The starting design is a 64-residue minibinder that lays two helices against its target, a Knr4/Smi1-like domain-containing protein from Pseudomonadota. Nothing here was measured: all structures and outcomes are computed predictions.

Target sequence: MKEWRYIKPLVTESLISDVEKKLDYKFTDSFVSFVKKYNGSRPPVSVFTTSSLQEKTIKSFLSFNPGDVENIVRLNKGVAEISELLVAFAIDNFGNYLCFDRKNHMVFFLDFEIGKTELIDKTFSDFLLKIDS

Starting binder sequence: MTLQELYRKFRKEGREIYPKVAGNPDRKDELFRIMDQGLIVALEEFSIEKMKALLEKLKELKNQ

Predicted starting complex, target first:
Amino acid sequence: MKEWRYIKPLVTESLISDVEKKLDYKFTDSFVSFVKKYNGSRPPVSVFTTSSLQEKTIKSFLSFNPGDVENIVRLNKGVAEISELLVAFAIDNFGNYLCFDRKNHMVFFLDFEIGKTELIDKTFSDFLLKIDS
Amino acid sequence: MTLQELYRKFRKEGREIYPKVAGNPDRKDELFRIMDQGLIVALEEFSIEKMKALLEKLKELKNQ
């Protein structure tokens, strides 16, 4: 019924390794496969609840394409100023981020205003189940 | 006030409004549209005037 919206096809697949080099971070195979299909898109389900029973939103995945407004390299410059441990992959409706932990690839919420973090899911695949259905 | 400080205030205001409108689809959609406009102003247009106008739209939505 609801579908993935505003998919921004990758200009070229070599952008994934270019972004990995720029961010000094190797994305998981599951996330790379997702990006090849759904780069920069908005998920069918845009609201989810954390284990602490807090409601969170997701607006869109950050785009690997250099010309897109919500570009992953551009927005991670700001994230790097407040966190050495996280790489943002999506943005919510309020300018907060969903991120991977650099060491273990777990999914975290980052409150960009105060720098607080909250674990969302242990894997990207688990997180994807919350927003696909 | 710098654009970035104003955008920070704008985001805080939007977060505070969300619980009040989340149960009303039309008001929730209006909030999200305003928040999207603010992101564009902050990242592409660089206009303090437009950001102030969007902050006033948030205050109006809050008081409905």

The binder's Arg11, Arg15 and Tyr18 on the first helix and Leu31, Phe32 and Met35 on the second gather around Phe94, in a target loop. Binder Arg8 and Arg11 form salt bridges with target Glu113, and binder Asp36 with target Arg42 and Lys59. Farther along the second helix, Leu39, Leu43 and Glu44 cover the target's Val69, Glu70, Leu75 and Ile91. Each design mutates the best design so far and is compared with it.

Is Leu43Gln, which replaces a second-helix leucine resting on target Leu75, predicted to strengthen or weaken binding? It is predicted to weaken it. Glutamine still reaches Leu75, while binder Arg11 gains target Phe112 and binder Tyr18 loses target Thr57. A polar amide is probably a poorer partner for the nonpolar Leu75.

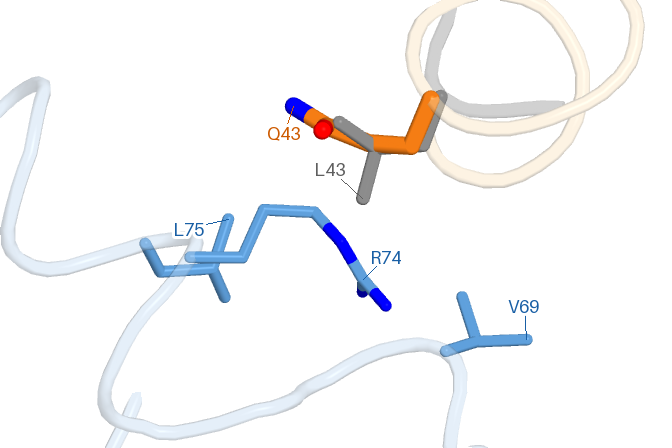
Leu43Gln beside target Val69, Arg74 and Leu75, with the old side chain gray, the new one orange and the target's residues blue. These views use one predicted model apiece and draw its polar contacts as dashes; the text goes by what most predictions agree on, which may be fewer bonds.

Binder Gly14, on the first helix, grazes target Phe94, and binder Glu44 leans on target Val69. Does Gly14Asn + Glu44Asp make a weaker binder? Yes, far weaker by prediction, with no reliable placement on the target. Asparagine may crowd Phe94 where glycine leaves room, but the two mutations are not separated.

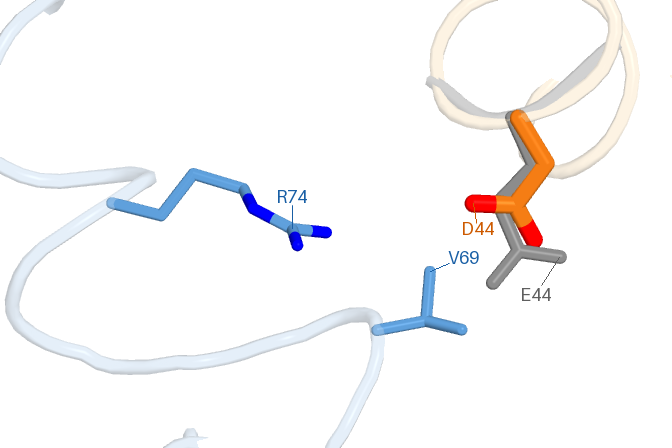
Glu44Asp near target Val69 and Arg74, with the variant laid onto the earlier design's pose.

Binder Tyr18 touches target Glu55, Thr57 and Phe94, and binder Asp36 pairs with target Arg42 and Lys59. Could you tell me whether Tyr18His + Asp36Trp binds more tightly or more loosely? Much more loosely, the prediction says, and its position becomes uncertain. Tryptophan cannot make aspartate's salt bridges and histidine offers less surface than tyrosine, so either could be responsible.

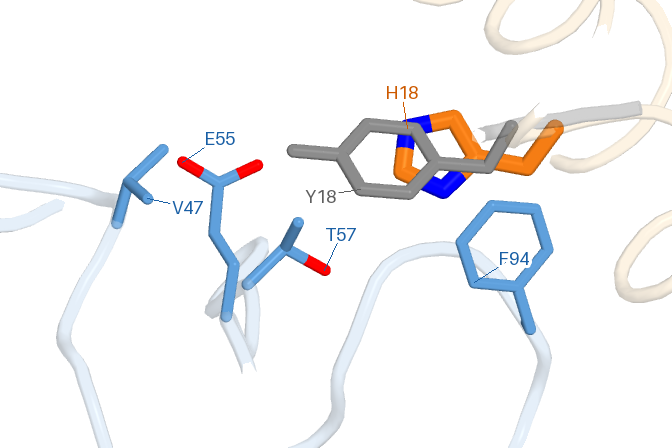
Tyr18His with target Val47, Glu55, Thr57 and Phe94.

Binder Leu39 lies against target Glu70 and Ile91, a helical turn from where Leu43 meets target Leu75. Is Leu39Tyr + Leu43Ile likely to hurt the interaction? Yes, it is expected to hurt. Tyr39 keeps Glu70 but loses Ile91, and Ile43 meets target Val69 instead of Leu75. Both side chains remain largely nonpolar, which suggests that shape matters on this patch.

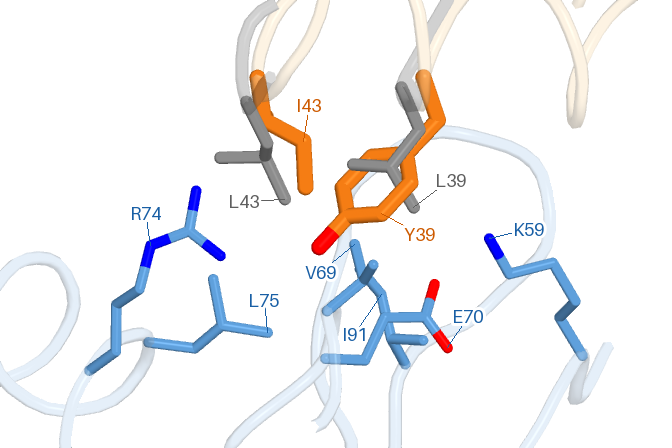
Leu39Tyr + Leu43Ile among target Lys59, Val69, Glu70, Arg74, Leu75 and Ile91.

Is Leu43Lys, at the binder's contact with target Leu75, a mutation that gains affinity? No, it reduces predicted affinity. The lysine only brushes Leu75. Lost nonpolar contact is the likely cost, and a positive charge may also be unwelcome near target Arg74.

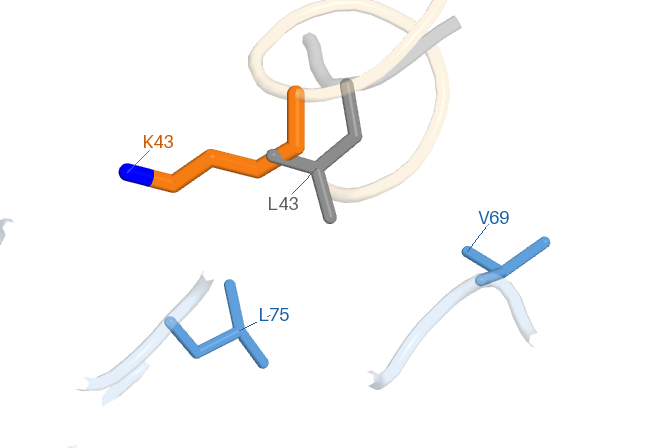
Leu43Lys with target Val69 and Leu75.

Binder Phe32 sits against the target loop at Asn93 and Phe94. Would you rate Phe32Tyr as positive, negative or null for affinity? Strongly negative, as computed. No dependable bound arrangement emerges, so there are no new contacts to inspect. Since only a hydroxyl is added, the site probably has little room for it or no hydrogen-bond partner to offer.

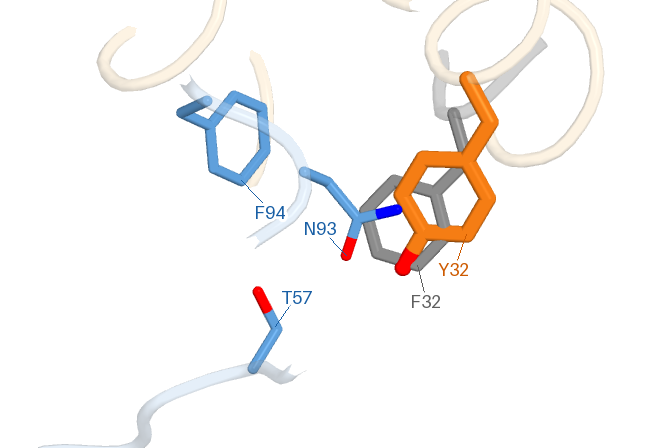
Phe32Tyr with target Thr57, Asn93 and Phe94.

Is Phe32Met + Glu44Asp, which replaces the ring on target Asn93 and Phe94 and shortens the acid on target Val69, predicted to strengthen or weaken binding? It is predicted to weaken it. Both new residues keep those partners, and binder Asp36 adds close contact with target Lys59, so the contacts do not explain the decline. Flexible methionine may be an imperfect substitute for a flat ring, though Asp44 could contribute.

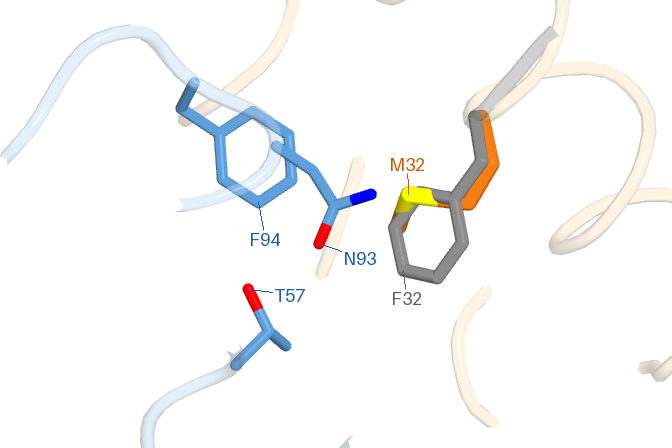
Phe32Met with target Thr57, Asn93 and Phe94.

Binder Tyr18 and Phe32 both meet target Phe94, the former also touching target Glu55 and Thr57 and the latter Asn93. Does Tyr18Trp + Phe32Trp make a weaker binder? Yes, modelled binding is far weaker, and the binder cannot be placed with confidence. Two larger rings may be more than the space around Phe94 can hold.

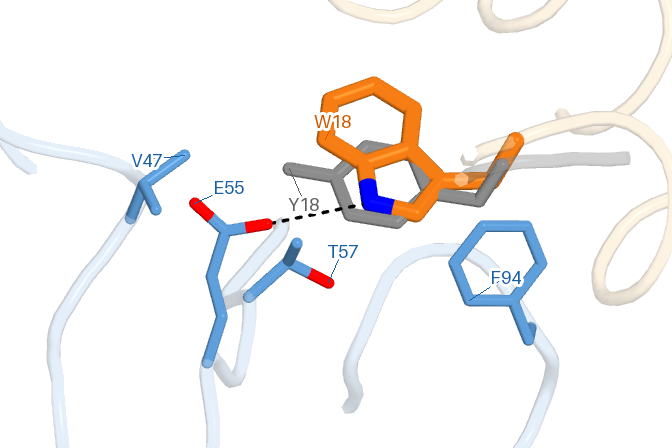
Tyr18Trp with target Val47, Glu55, Thr57 and Phe94.

Binder Asp36 bridges target Arg42 and Lys59, while binder Leu43 contacts target Leu75. Would Asp36Lys + Leu43Ile bind more tightly or more loosely than the best design so far? Far more loosely, by prediction, with no trustworthy complex. Putting a positive charge opposite two positive side chains is a plausible cause, although the isoleucine may add to the loss.

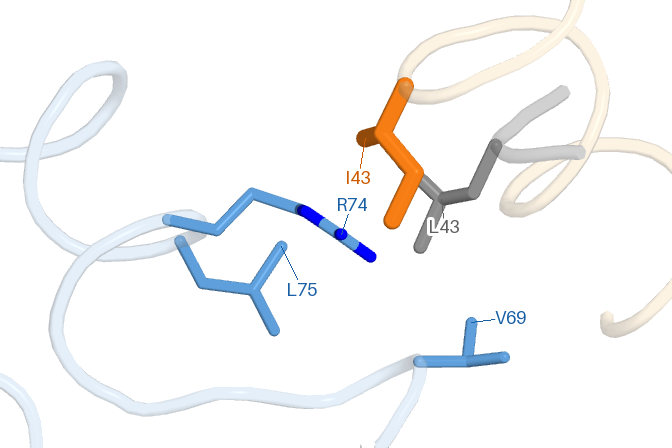
Leu43Ile with target Val69, Arg74 and Leu75.

Is Leu39Gln, which replaces the leucine lying on target Glu70 and Ile91, likely to hurt the interaction? No, the predicted interaction stays about the same, and the mutation is not carried forward. Glutamine trades those contacts for a hydrogen bond to target Lys59, which seems to repay roughly what is lost.

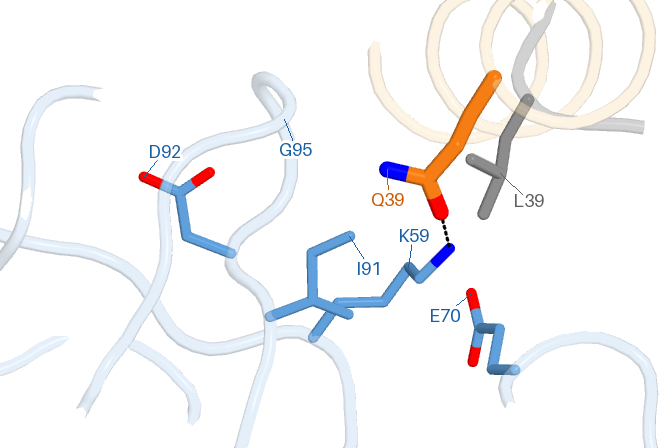
Leu39Gln with target Lys59, Glu70, Ile91, Asp92 and Gly95.

Binder Phe32 and Met35 both press on target Phe94, with Phe32 also meeting target Asn93. Does Phe32Val + Met35Asp gain affinity? No, computed affinity falls sharply, and no clear binding position remains. A smaller side chain and a charged one together probably spoil the nonpolar cradle around Phe94.

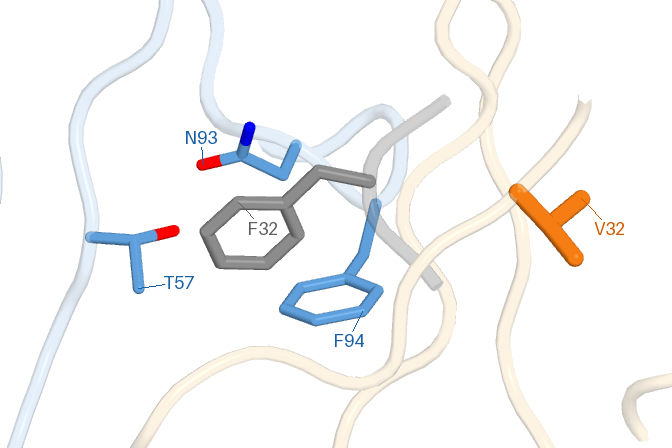
Phe32Val near target Thr57, Asn93 and Phe94, with the variant laid onto the earlier design's pose.

Binder Ala22, in the loop after the first helix, just reaches target Glu55. Would you rate Ala22Lys as positive, negative or null for affinity? Positive, by prediction, and this becomes the best design so far. Lysine forms a salt bridge with Glu55, its length and charge apparently suiting an acid that alanine could make little use of.

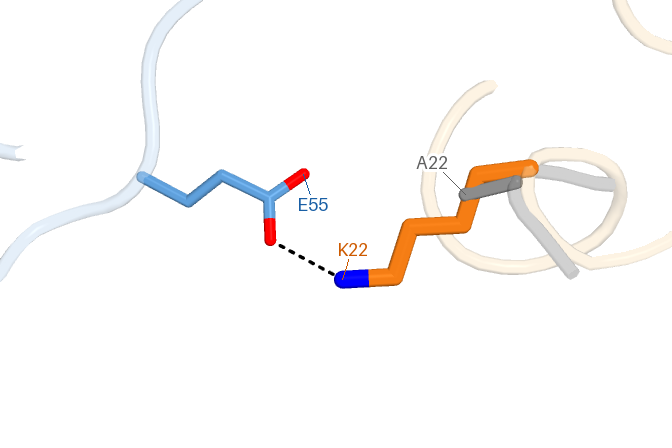
Ala22Lys with target Glu55.

With Lys22 now in the binder, is Leu43Tyr, at the contact with target Leu75, predicted to strengthen or weaken binding? It is predicted to weaken it. Tyrosine lies against target Arg74 as well as Leu75, but binder Leu39 loses target Ile91. In this setting the larger ring may gain its contact at a neighbor's expense.

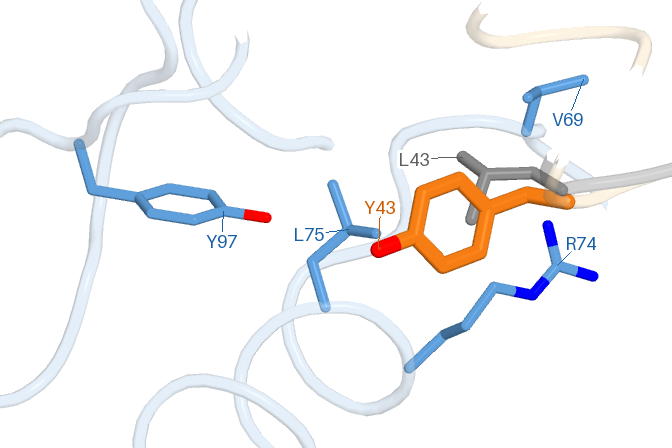
Leu43Tyr with target Val69, Arg74, Leu75 and Tyr97.

Binder Arg15 rests on target Phe94, and binder Leu43 on target Leu75. Does Arg15Phe + Leu43Glu make a weaker binder? Yes, a much weaker one is predicted, and how it would sit is unresolved. A charge beside Leu75 would echo the earlier polar replacements, but a rigid ring at position 15 may also fit poorly.

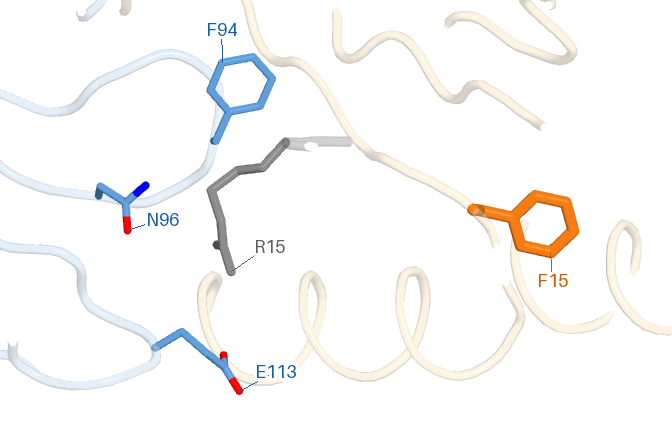
Arg15Phe near target Phe94, Asn96 and Glu113, with the variant laid onto the earlier design's pose.

Could you say whether Leu43Gln + Glu44Trp, changing the residues on target Leu75 and Val69, binds more tightly or more loosely? Far more loosely, as modelled. Gln43 keeps Leu75 and makes a backbone hydrogen bond with target Arg74, while Trp44 touches Val69 and Arg74 and hydrogen-bonds to the Val69 backbone. These added contacts do not account for the drop. Leu43Gln was already unfavorable alone, and tryptophan's bulk or the lost negative charge may cost more.

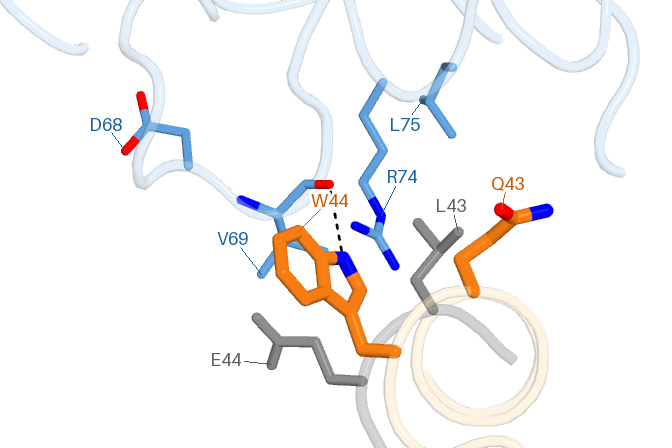
Leu43Gln + Glu44Trp with target Asp68, Val69, Arg74 and Leu75.

Gln4 and Lys12, on the binder's first helix, have no consistent contact with the target. Is Gln4Lys + Lys12Ile likely to hurt the interaction? No, it is predicted to help, and both mutations join Lys22 in the best design so far. Lys4 forms a salt bridge with target Glu81, and Ile12 settles against target Phe112 and Glu113. Binder Arg15 also gains a salt bridge to target Asp111, while binder Leu39 loses target Ile91. A new charge pair and added nonpolar contact plausibly widen the interface, though neither mutation is tested alone.

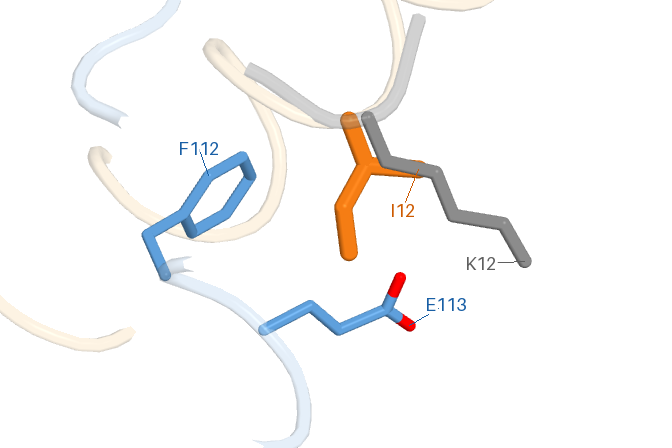
Lys12Ile with target Phe112 and Glu113.

Binder Arg8 now lies along target Glu113, forming a salt bridge with it and a hydrogen bond to its backbone, and binder Leu43 touches target Val69, Arg74 and Leu75. Would you rate Arg8Asn + Leu43Phe as positive, negative or null? Strongly negative for predicted affinity. Asn8 merely skims target Phe112, and Phe43 keeps Arg74 and Leu75 but loses Val69. Binder Arg11 gains contact with Glu113 and a hydrogen bond to the target's Phe94 backbone, without making up the difference. Losing arginine's reach and charge is a likely cause, though not an isolated one.

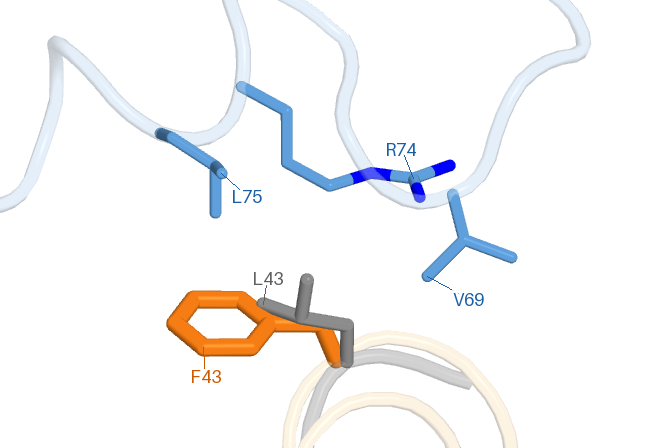
Leu43Phe with target Val69, Arg74 and Leu75.

Binder Arg15 touches target Phe94 and pairs with target Asp111 and Glu113, while binder Leu43 still meets target Val69, Arg74 and Leu75. Is Arg15Gln + Leu43Tyr predicted to strengthen or weaken binding? It is predicted to strengthen it, and both mutations are kept. Gln15 gives up the salt bridges but stays on Phe94 and hydrogen-bonds to target Asn96. Tyr43 lies on Arg74 and Leu75, and binder Leu39 picks up Val69. Leu43Tyr alone was unfavorable earlier, so the gain may come from glutamine's hydrogen bond, from the combination, or from tyrosine fitting differently now that the binder carries Lys4 and Ile12.

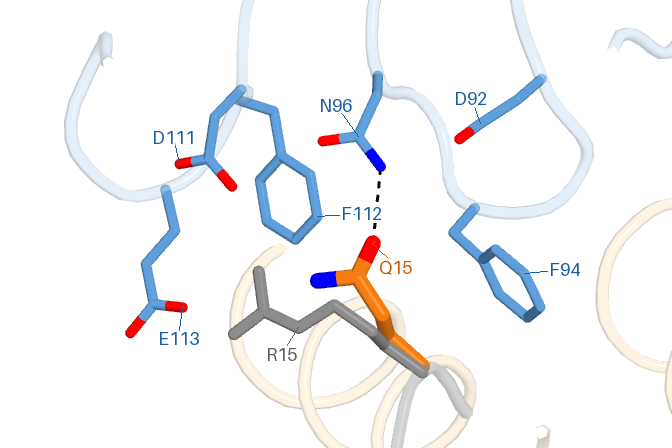
Arg15Gln with target Asp92, Phe94, Asn96, Asp111, Phe112 and Glu113.

The best design overall carries Gln4Lys + Lys12Ile + Arg15Gln + Ala22Lys + Leu43Tyr. It is predicted to bind far better than the starting design, with a confidently modelled interface.

Final binder sequence: MTLKELYRKFRIEGQEIYPKVKGNPDRKDELFRIMDQGLIVAYEEFSIEKMKALLEKLKELKNQ

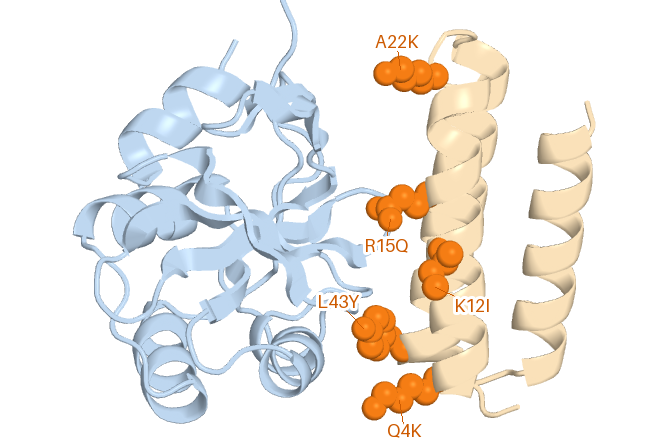
The whole final complex, with the target pale blue, the binder pale orange and the side chains that differ from the start as orange spheres.

The predictions favor a binder that encloses target Phe94 in a close-fitting, largely nonpolar cradle of Tyr18, Leu31, Phe32 and Met35, edged by Arg11 and Gln15. Phenylalanine is preferred at binder position 32, where even an added hydroxyl is very costly. Designs that enlarge the cradle's rings, put a charge at position 35 or replace Gly14 also fare badly, although that evidence comes from paired mutations.

Around this center, the predictions favor matched charges: binder Asp36 facing target Arg42 and Lys59, binder Arg8 at target Glu113, and binder Lys4 facing target Glu81. Lysine at binder position 22 helps when introduced, though its salt bridge to target Glu55 is not among the final design's contacts. A nonpolar Ile12 against target Phe112 and a neutral Gln15 reaching target Asn96 each belong to a favorable pair of mutations.

On the binder's second helix, position 39 accepts leucine or glutamine, and no design that replaces Glu44 improves. Position 43 is best given a side chain that covers target Leu75 with nonpolar surface: leucine, or tyrosine in the company of the final mutations. Glutamine and charged residues are best avoided there, and extra contacts on this patch do not by themselves mean better predicted binding.